Side-chain swaps in a nanobody against a DUF6957 protein

The target is a DUF6957 domain-containing protein from Pseudomonas.

Target sequence: MLDDTGVPLNGSSEDVEVLKNHLLEKYPRKPFCLVEEWTIFRADVSHTDLEKIEKAGHEPLFVFAHKVVHDSRSRFQPGDWVRSSMAISFDGVMFETKNTVYALMGGGQERLANLKTIFSFF

Starting nanobody, numbered sequentially rather than by an antibody scheme: QVQLVESGGGSVQAGGSLRLSCAASGQGLSDYIFGWFRQAPGKEREGVAALIWIYNIAYYADSVKGRFTVSLDNAKNTVYLQMNSLKPEDTALYYCAARPSDRRPLNSANEYRYWGQGTQVTVSA

Computed backbone of the complex, before any changes:
Amino acid sequence: MLDDTGVPLNGSSEDVEVLKNHLLEKYPRKPFCLVEEWTIFRADVSHTDLEKIEKAGHEPLFVFAHKVVHDSRSRFQPGDWVRSSMAISFDGVMFETKNTVYALMGGGQERLANLKTIFSFF
Amino acid sequence: QVQLVESGGGSVQAGGSLRLSCAASGQGLSDYIFGWFRQAPGKEREGVAALIWIYNIAYYADSVKGRFTVSLDNAKNTVYLQMNSLKPEDTALYYCAARPSDRRPLNSANEYRYWGQGTQVTVSA
């Protein structure tokens, strides 16, 4: 049962090792991070701010994940939580930012939120 | 490493204006979110405004929205806080701070890693 604050999404159902191999093949030089218990936050921004984001080649999306499964550069420990920077691209499983590809495992959700909420500011 | 130096604080009558500056130095400044925080005596530090450098997008606490404006001079690597219609309750020590725009392997729950030393703003009735 989904709560009324999010839209359900499905990530990868592949085993961790299979997913790691796919990431190494597709992104051989880029750090990647396998995560579970994730939420895509769509930033509720003005039209003007959306244009600034899109002009930079980015999408107004962030991913928060409560559980790191594996980080290719050991920047995070298993069980850590992460908050991404804004997406360059997202295909439903691979959430790519400037410095990291987050591979989304299992189910998750998408929610709309303003930047103040996304960054827990104030 | 990022270093931050605030300036522009001072004393002003209620209804007046001040502009604070945060001169930033270091590598990869566009990878950071810059925040303005304040702390009045006997109170907890609170966020005032923030700027996402790469997009030049700002957001504000409700108590200052419409009165304060954040801007960026990319050529000078300087973030400004324009404070208009100042009130006595705006009296505080104001800090500039910076955080990564994504989570990096930091051991602290505090999202802002780099802090300036602060600049005093005093608004008299």

Every structure and every change in binding described here is a computed prediction, not a measurement.

What does R104Y do in the binder's CDR3? The candidate ranks far better than the start and becomes the parent. Both arginine and tyrosine only graze target F76. Elsewhere, binder D102 gains a hydrogen bond to target S85, and framework residue F37 loses target F121. An uncharged ring may suit this spot better than a positive charge, but the contacts hardly explain so large a gain.

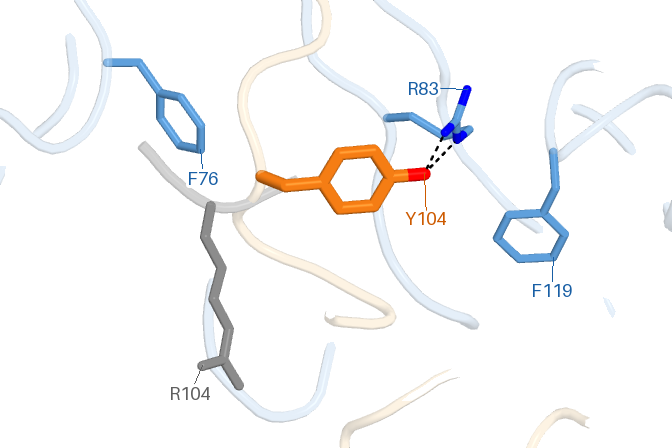
R104Y near target F76, R83 and F119, with the old side chain gray, the new one orange and target residues blue. In every panel, a dashed line is a polar contact in that particular model; the description keeps to bonds found in a majority of the models.

How does D31I+R99Q fare, with swaps in CDR1 and CDR3? It scores below the parent and is dropped. Isoleucine cannot keep binder D31's salt bridge to target K98. Glutamine turns a like-charge encounter with target R83 into a hydrogen bond, but gives up R99's bond to the backbone of target F119. Either loss could be responsible.

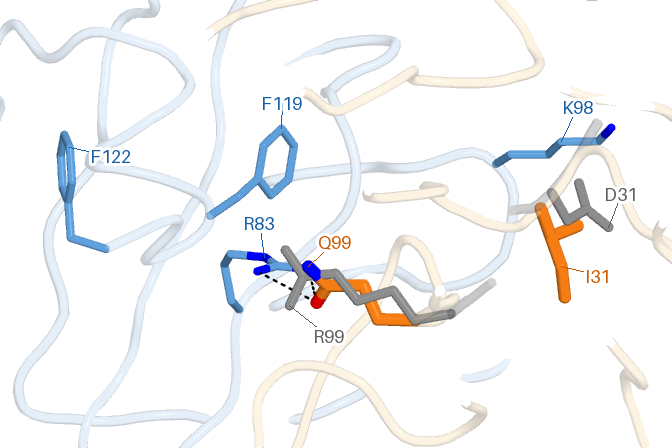
D31I+R99Q, shown with target R83, K98, F119 and F122.

What happens when L106R brings a charge into CDR3? The swap is predicted to strengthen binding and is carried forward. Leucine lies against target F64 and W81, whereas arginine makes a salt bridge with target D80 and a hydrogen bond to the backbone of R75. Other contacts shift too, with binder Y104 now reaching target V82. The gain could come from the new polar bonds or simply from the loop settling differently without leucine.

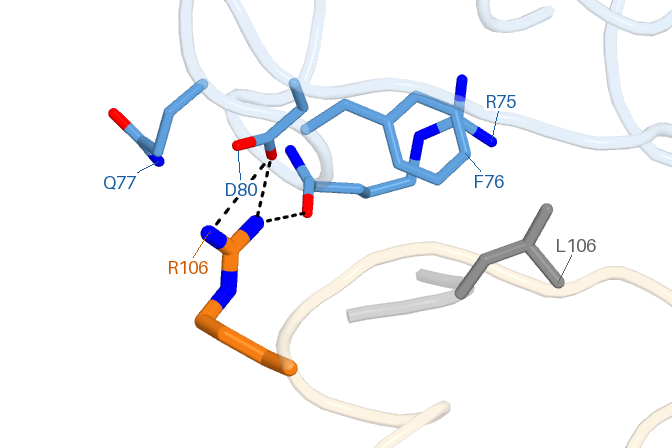
L106R beside target R75, F76, Q77 and D80, with the old binder laid onto the new pose.

And if R106A trims that side chain to a methyl group? The candidate ranks about level with the parent, which keeps R106. The bonds to target D80 and R75 disappear, alanine finds no lasting partner, and binder S108 leaves target W81. Those bonds thus seem dispensable, and the earlier gain may owe more to removing leucine than to adding arginine.

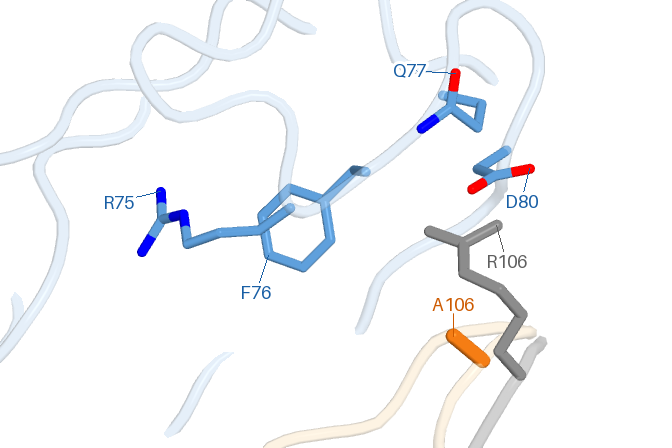
R106A, shown with target R75, F76, Q77 and D80.

What comes of I57D+S108T, in CDR2 and CDR3? It ranks far worse and is discarded. In the parent, I57 rests against target D49 and I53, and S108 against target W81. The candidate cannot be placed reliably on the target, so its contacts are unknown. Replacing a hydrophobic side chain with an acid beside D49 is a plausible cause, though threonine may share the blame.

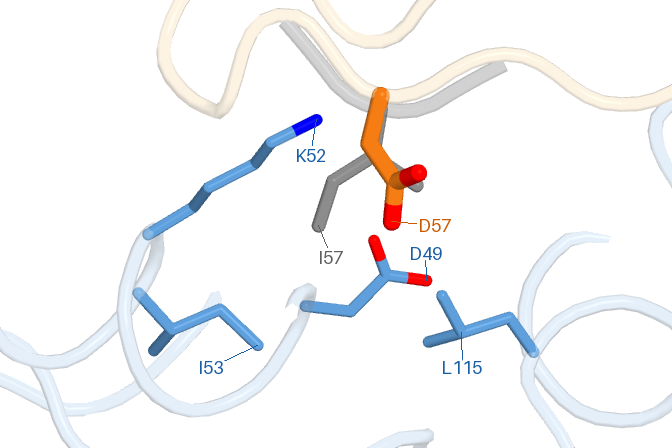
I57D laid onto the parent's pose, near target D49, K52, I53 and L115.

How does I33W, a much larger side chain in CDR1, compare? It is expected to hurt binding, so isoleucine stays. I33 touches target F119 and F121, while tryptophan keeps F119 and trades F121 for F62. Binder A50 and I52 also lose F121, which suggests that the bulky ring disturbs the hydrophobic cluster around that phenylalanine.

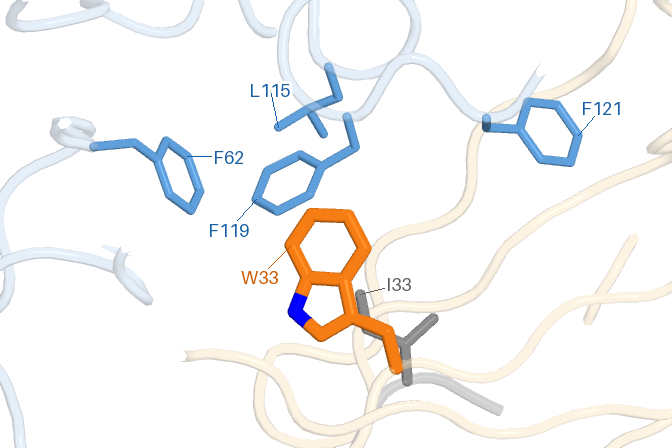
I33W among target F62, L115, F119 and F121.

What is the effect of N56V in CDR2? Predicted binding is essentially unchanged, and the swap is not kept. Both residues hydrogen-bond to target K52 through their own backbone, which probably explains why the side chain matters little. Binder S108 loses its contact with target W81 at no evident cost.

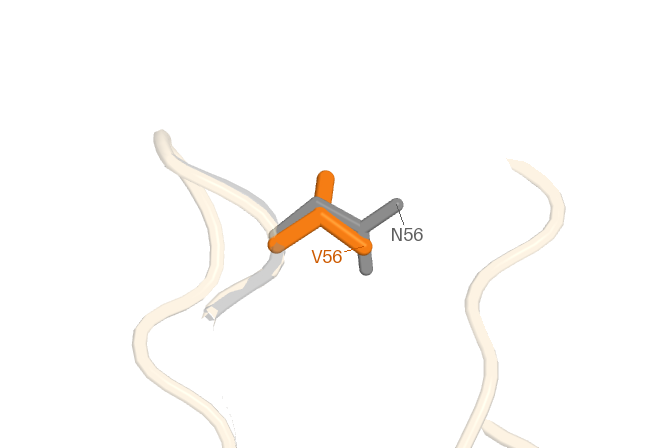
N56V, with no target residue near enough to be drawn.

Where does I33F+I57W+R103F land, with a new aromatic ring in each CDR? It scores far below the parent and is set aside. F33 holds target F119 but loses F121. W57 retains target D49 and I53, adding a hydrogen bond to D49 and contact with L115. F103 still lies against target W81 and R83 but lacks R103's backbone-to-backbone bond with R83. Meanwhile, binder N56 loses its bond to target K52, and binder Y59 its packing against target K116 and F122. The rings may displace their neighbours, but no single swap can be blamed.

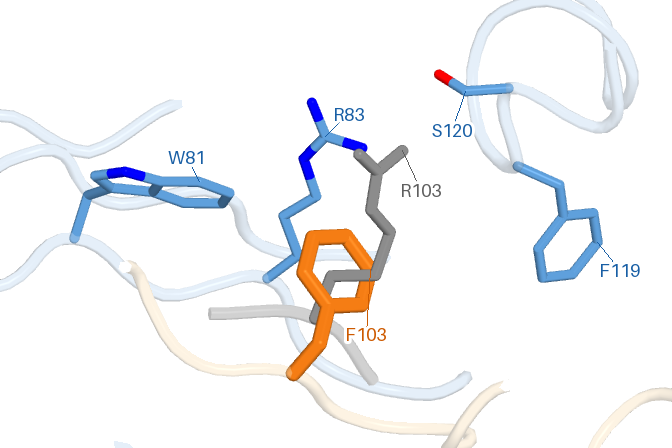
R103F, shown with target W81, R83, F119 and S120.

What if R99L alone removes the positive charge near target R83? This is predicted to weaken binding, and R99 remains. Leucine only brushes R83, and arginine's hydrogen bond to the backbone of target F119 is gone. Binder I52, Y104 and P105 also lose target F121, F76 and D80, respectively. Glutamine gives up the same bond, so it appears to be worth more than relief from the like charge.

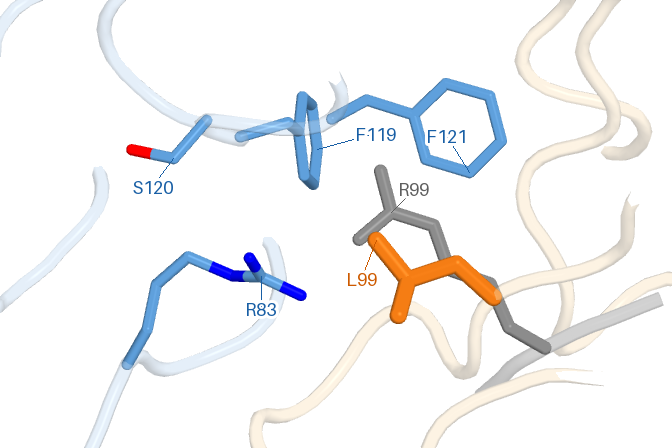
R99L near target R83, F119, S120 and F121.

How does the complex respond to Y59K in CDR2? The swap is predicted to destabilize it greatly and is rejected. Tyrosine hydrogen-bonds to target K116 and nestles against K116, F121 and F122, while lysine keeps only F122. The binder shifts position, losing D31's salt bridge to target K98 and I33's hold on target F119 and F121. The ring probably anchors the pose in a way that a flexible positive chain near K116 cannot.

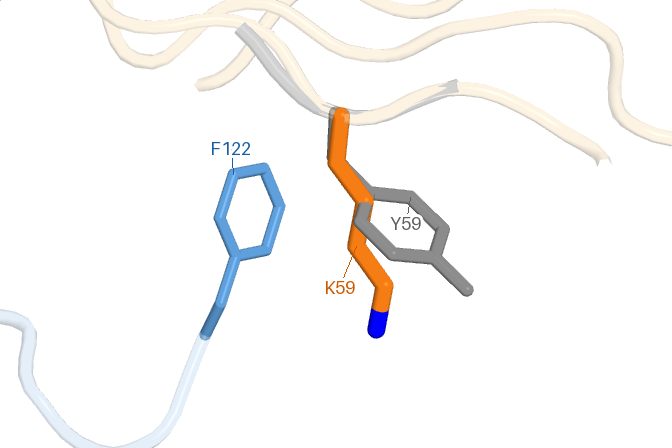
Y59K beside target F122, with the old binder laid onto the new pose.

What about Y55I, at another CDR2 tyrosine? It scores about the same as the parent, which retains Y55. Isoleucine keeps target I53 and M86 but gives up A56 and H58, including the hydrogen bond to H58. Binder I52 and Y59 pick up target L115, while binder N56 loses target K52 and binder I57 loses target I53. These changes may offset each other, or hydrophobic contact may be most of what position 55 needs.

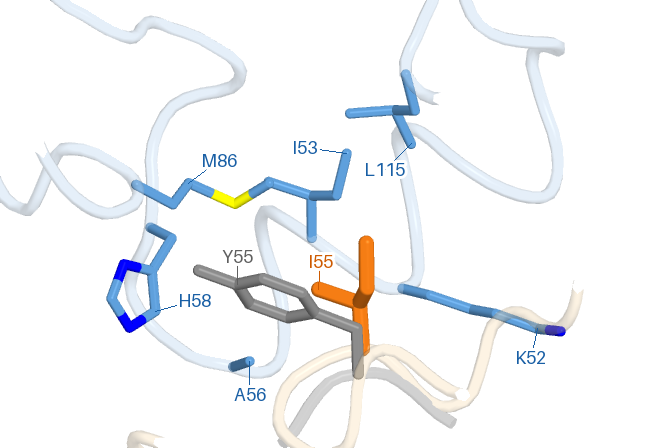
Y55I among target K52, I53, A56, H58, M86 and L115.

What follows when I57K puts a positive charge near target D49? The candidate ranks far worse, leaving the parent unchanged. Isoleucine sits against target D49 and I53, but with lysine no trustworthy binding arrangement emerges. Candidates with either charge here have now fared very poorly, suggesting that this helical patch of the target needs a nonpolar partner despite its acidic residue.

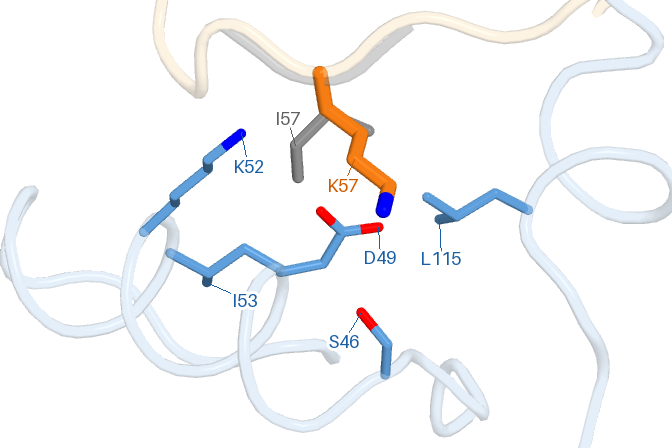
I57K laid onto the parent's pose, near target S46, D49, K52, I53 and L115.

Which way does Y104K move the design? It is expected to hurt binding, and tyrosine is retained. In this parent Y104 leans on target F76 and V82, whereas lysine merely skims target W81 and R83. Binder S108 also loses W81. Both arginine and lysine rank below tyrosine here, consistent with a hydrophobic patch where nearby R83 discourages positive charge.

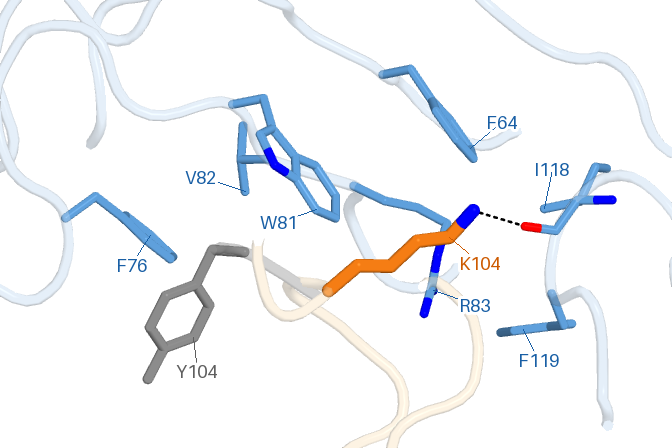
Y104K with surrounding target residues, including F76, W81, V82 and R83.

How does I52L+S101M, in CDR2 and CDR3, turn out? It is predicted to stabilize the complex and becomes the parent. Leucine touches target F119 and F121 just as isoleucine does. Methionine preserves serine's backbone hydrogen bond to target R83 and extends to S85 and F119, while binder I57 gains target K52. Methionine's added packing is an appealing explanation, but neither swap is tested alone.

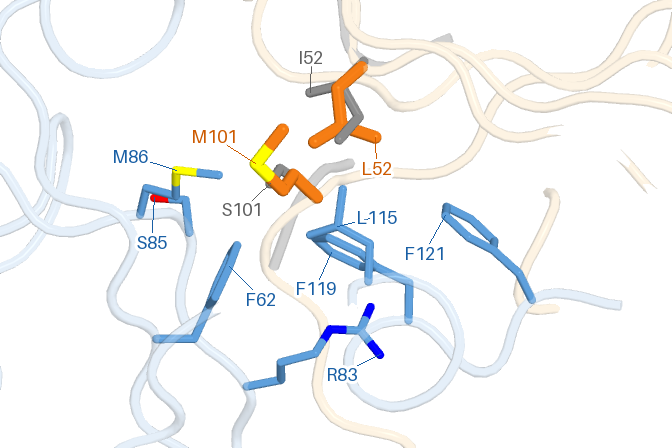
I52L+S101M with nearby target residues, including R83, S85, F119 and F121.

What does I54R+D102E+R103L do across the same two loops? It scores above the parent and is adopted. I54 has only glancing contact with target H58, and arginine instead sits near the like-charged target K98, hardly an obvious benefit. The longer E102 keeps target S84, leaves S85 and hydrogen-bonds to target Y102. L103 maintains arginine's packing and backbone bond with target R83 and adds W81. Binder M101 loses its bond to R83, and binder Y104 loses target V82. The new hydrogen bond and an uncharged neighbour for R83 may outweigh these costs, though the credit belongs to the swaps as a group.

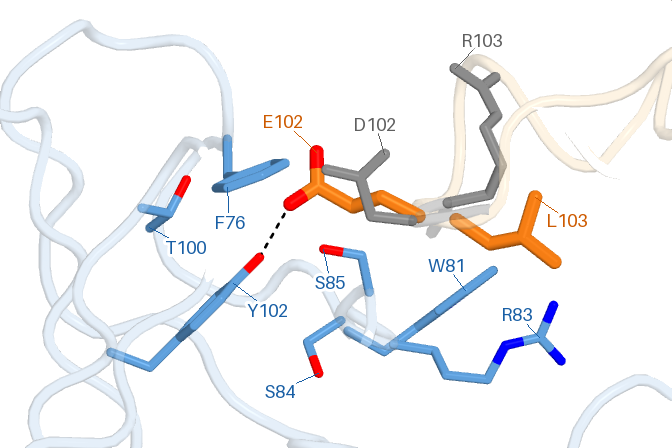
D102E+R103L with nearby target residues, including W81, R83, S84, S85 and Y102.

The best design overall carries I52L+I54R+S101M+D102E+R103L+Y104 in place of R104, along with L106R. It ranks far better than the start, and its interface is predicted with confidence.

Final sequence: QVQLVESGGGSVQAGGSLRLSCAASGQGLSDYIFGWFRQAPGKEREGVAALLWRYNIAYYADSVKGRFTVSLDNAKNTVYLQMNSLKPEDTALYYCAARPMELYPRNSANEYRYWGQGTQVTVSA

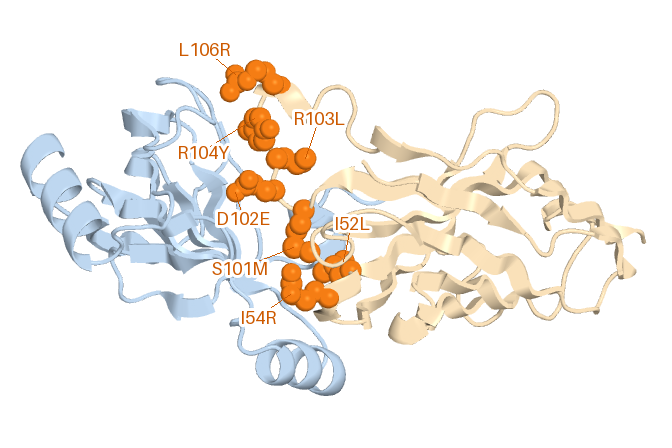
The whole final complex, with the target pale blue, the binder pale orange and side chains that differ from the start as orange spheres.

Against this target, the predictions favor a binder that surrounds target F119, F121 and F122 with medium-sized hydrophobic side chains at positions 33, 52 and 101, together with tyrosine at 59. They favor isoleucine at 57 against the helix bearing target D49 and I53, arginine at 99 bonding to the backbone of target F119, and tyrosine at 104 beside target F76. Glutamate at 102 and leucine at 103 appear to suit the strand running from target W81 to S85, although they, like L52 and M101, are supported only in combination. There is more freedom at binder positions 55, 56 and 106, which accept isoleucine, valine and alanine, respectively.

The predictions argue against a charge at binder position 57, lysine at 59, a positive residue at 104, leucine at 99 or 106, and bulky rings at 33, where they cost contact with target F121.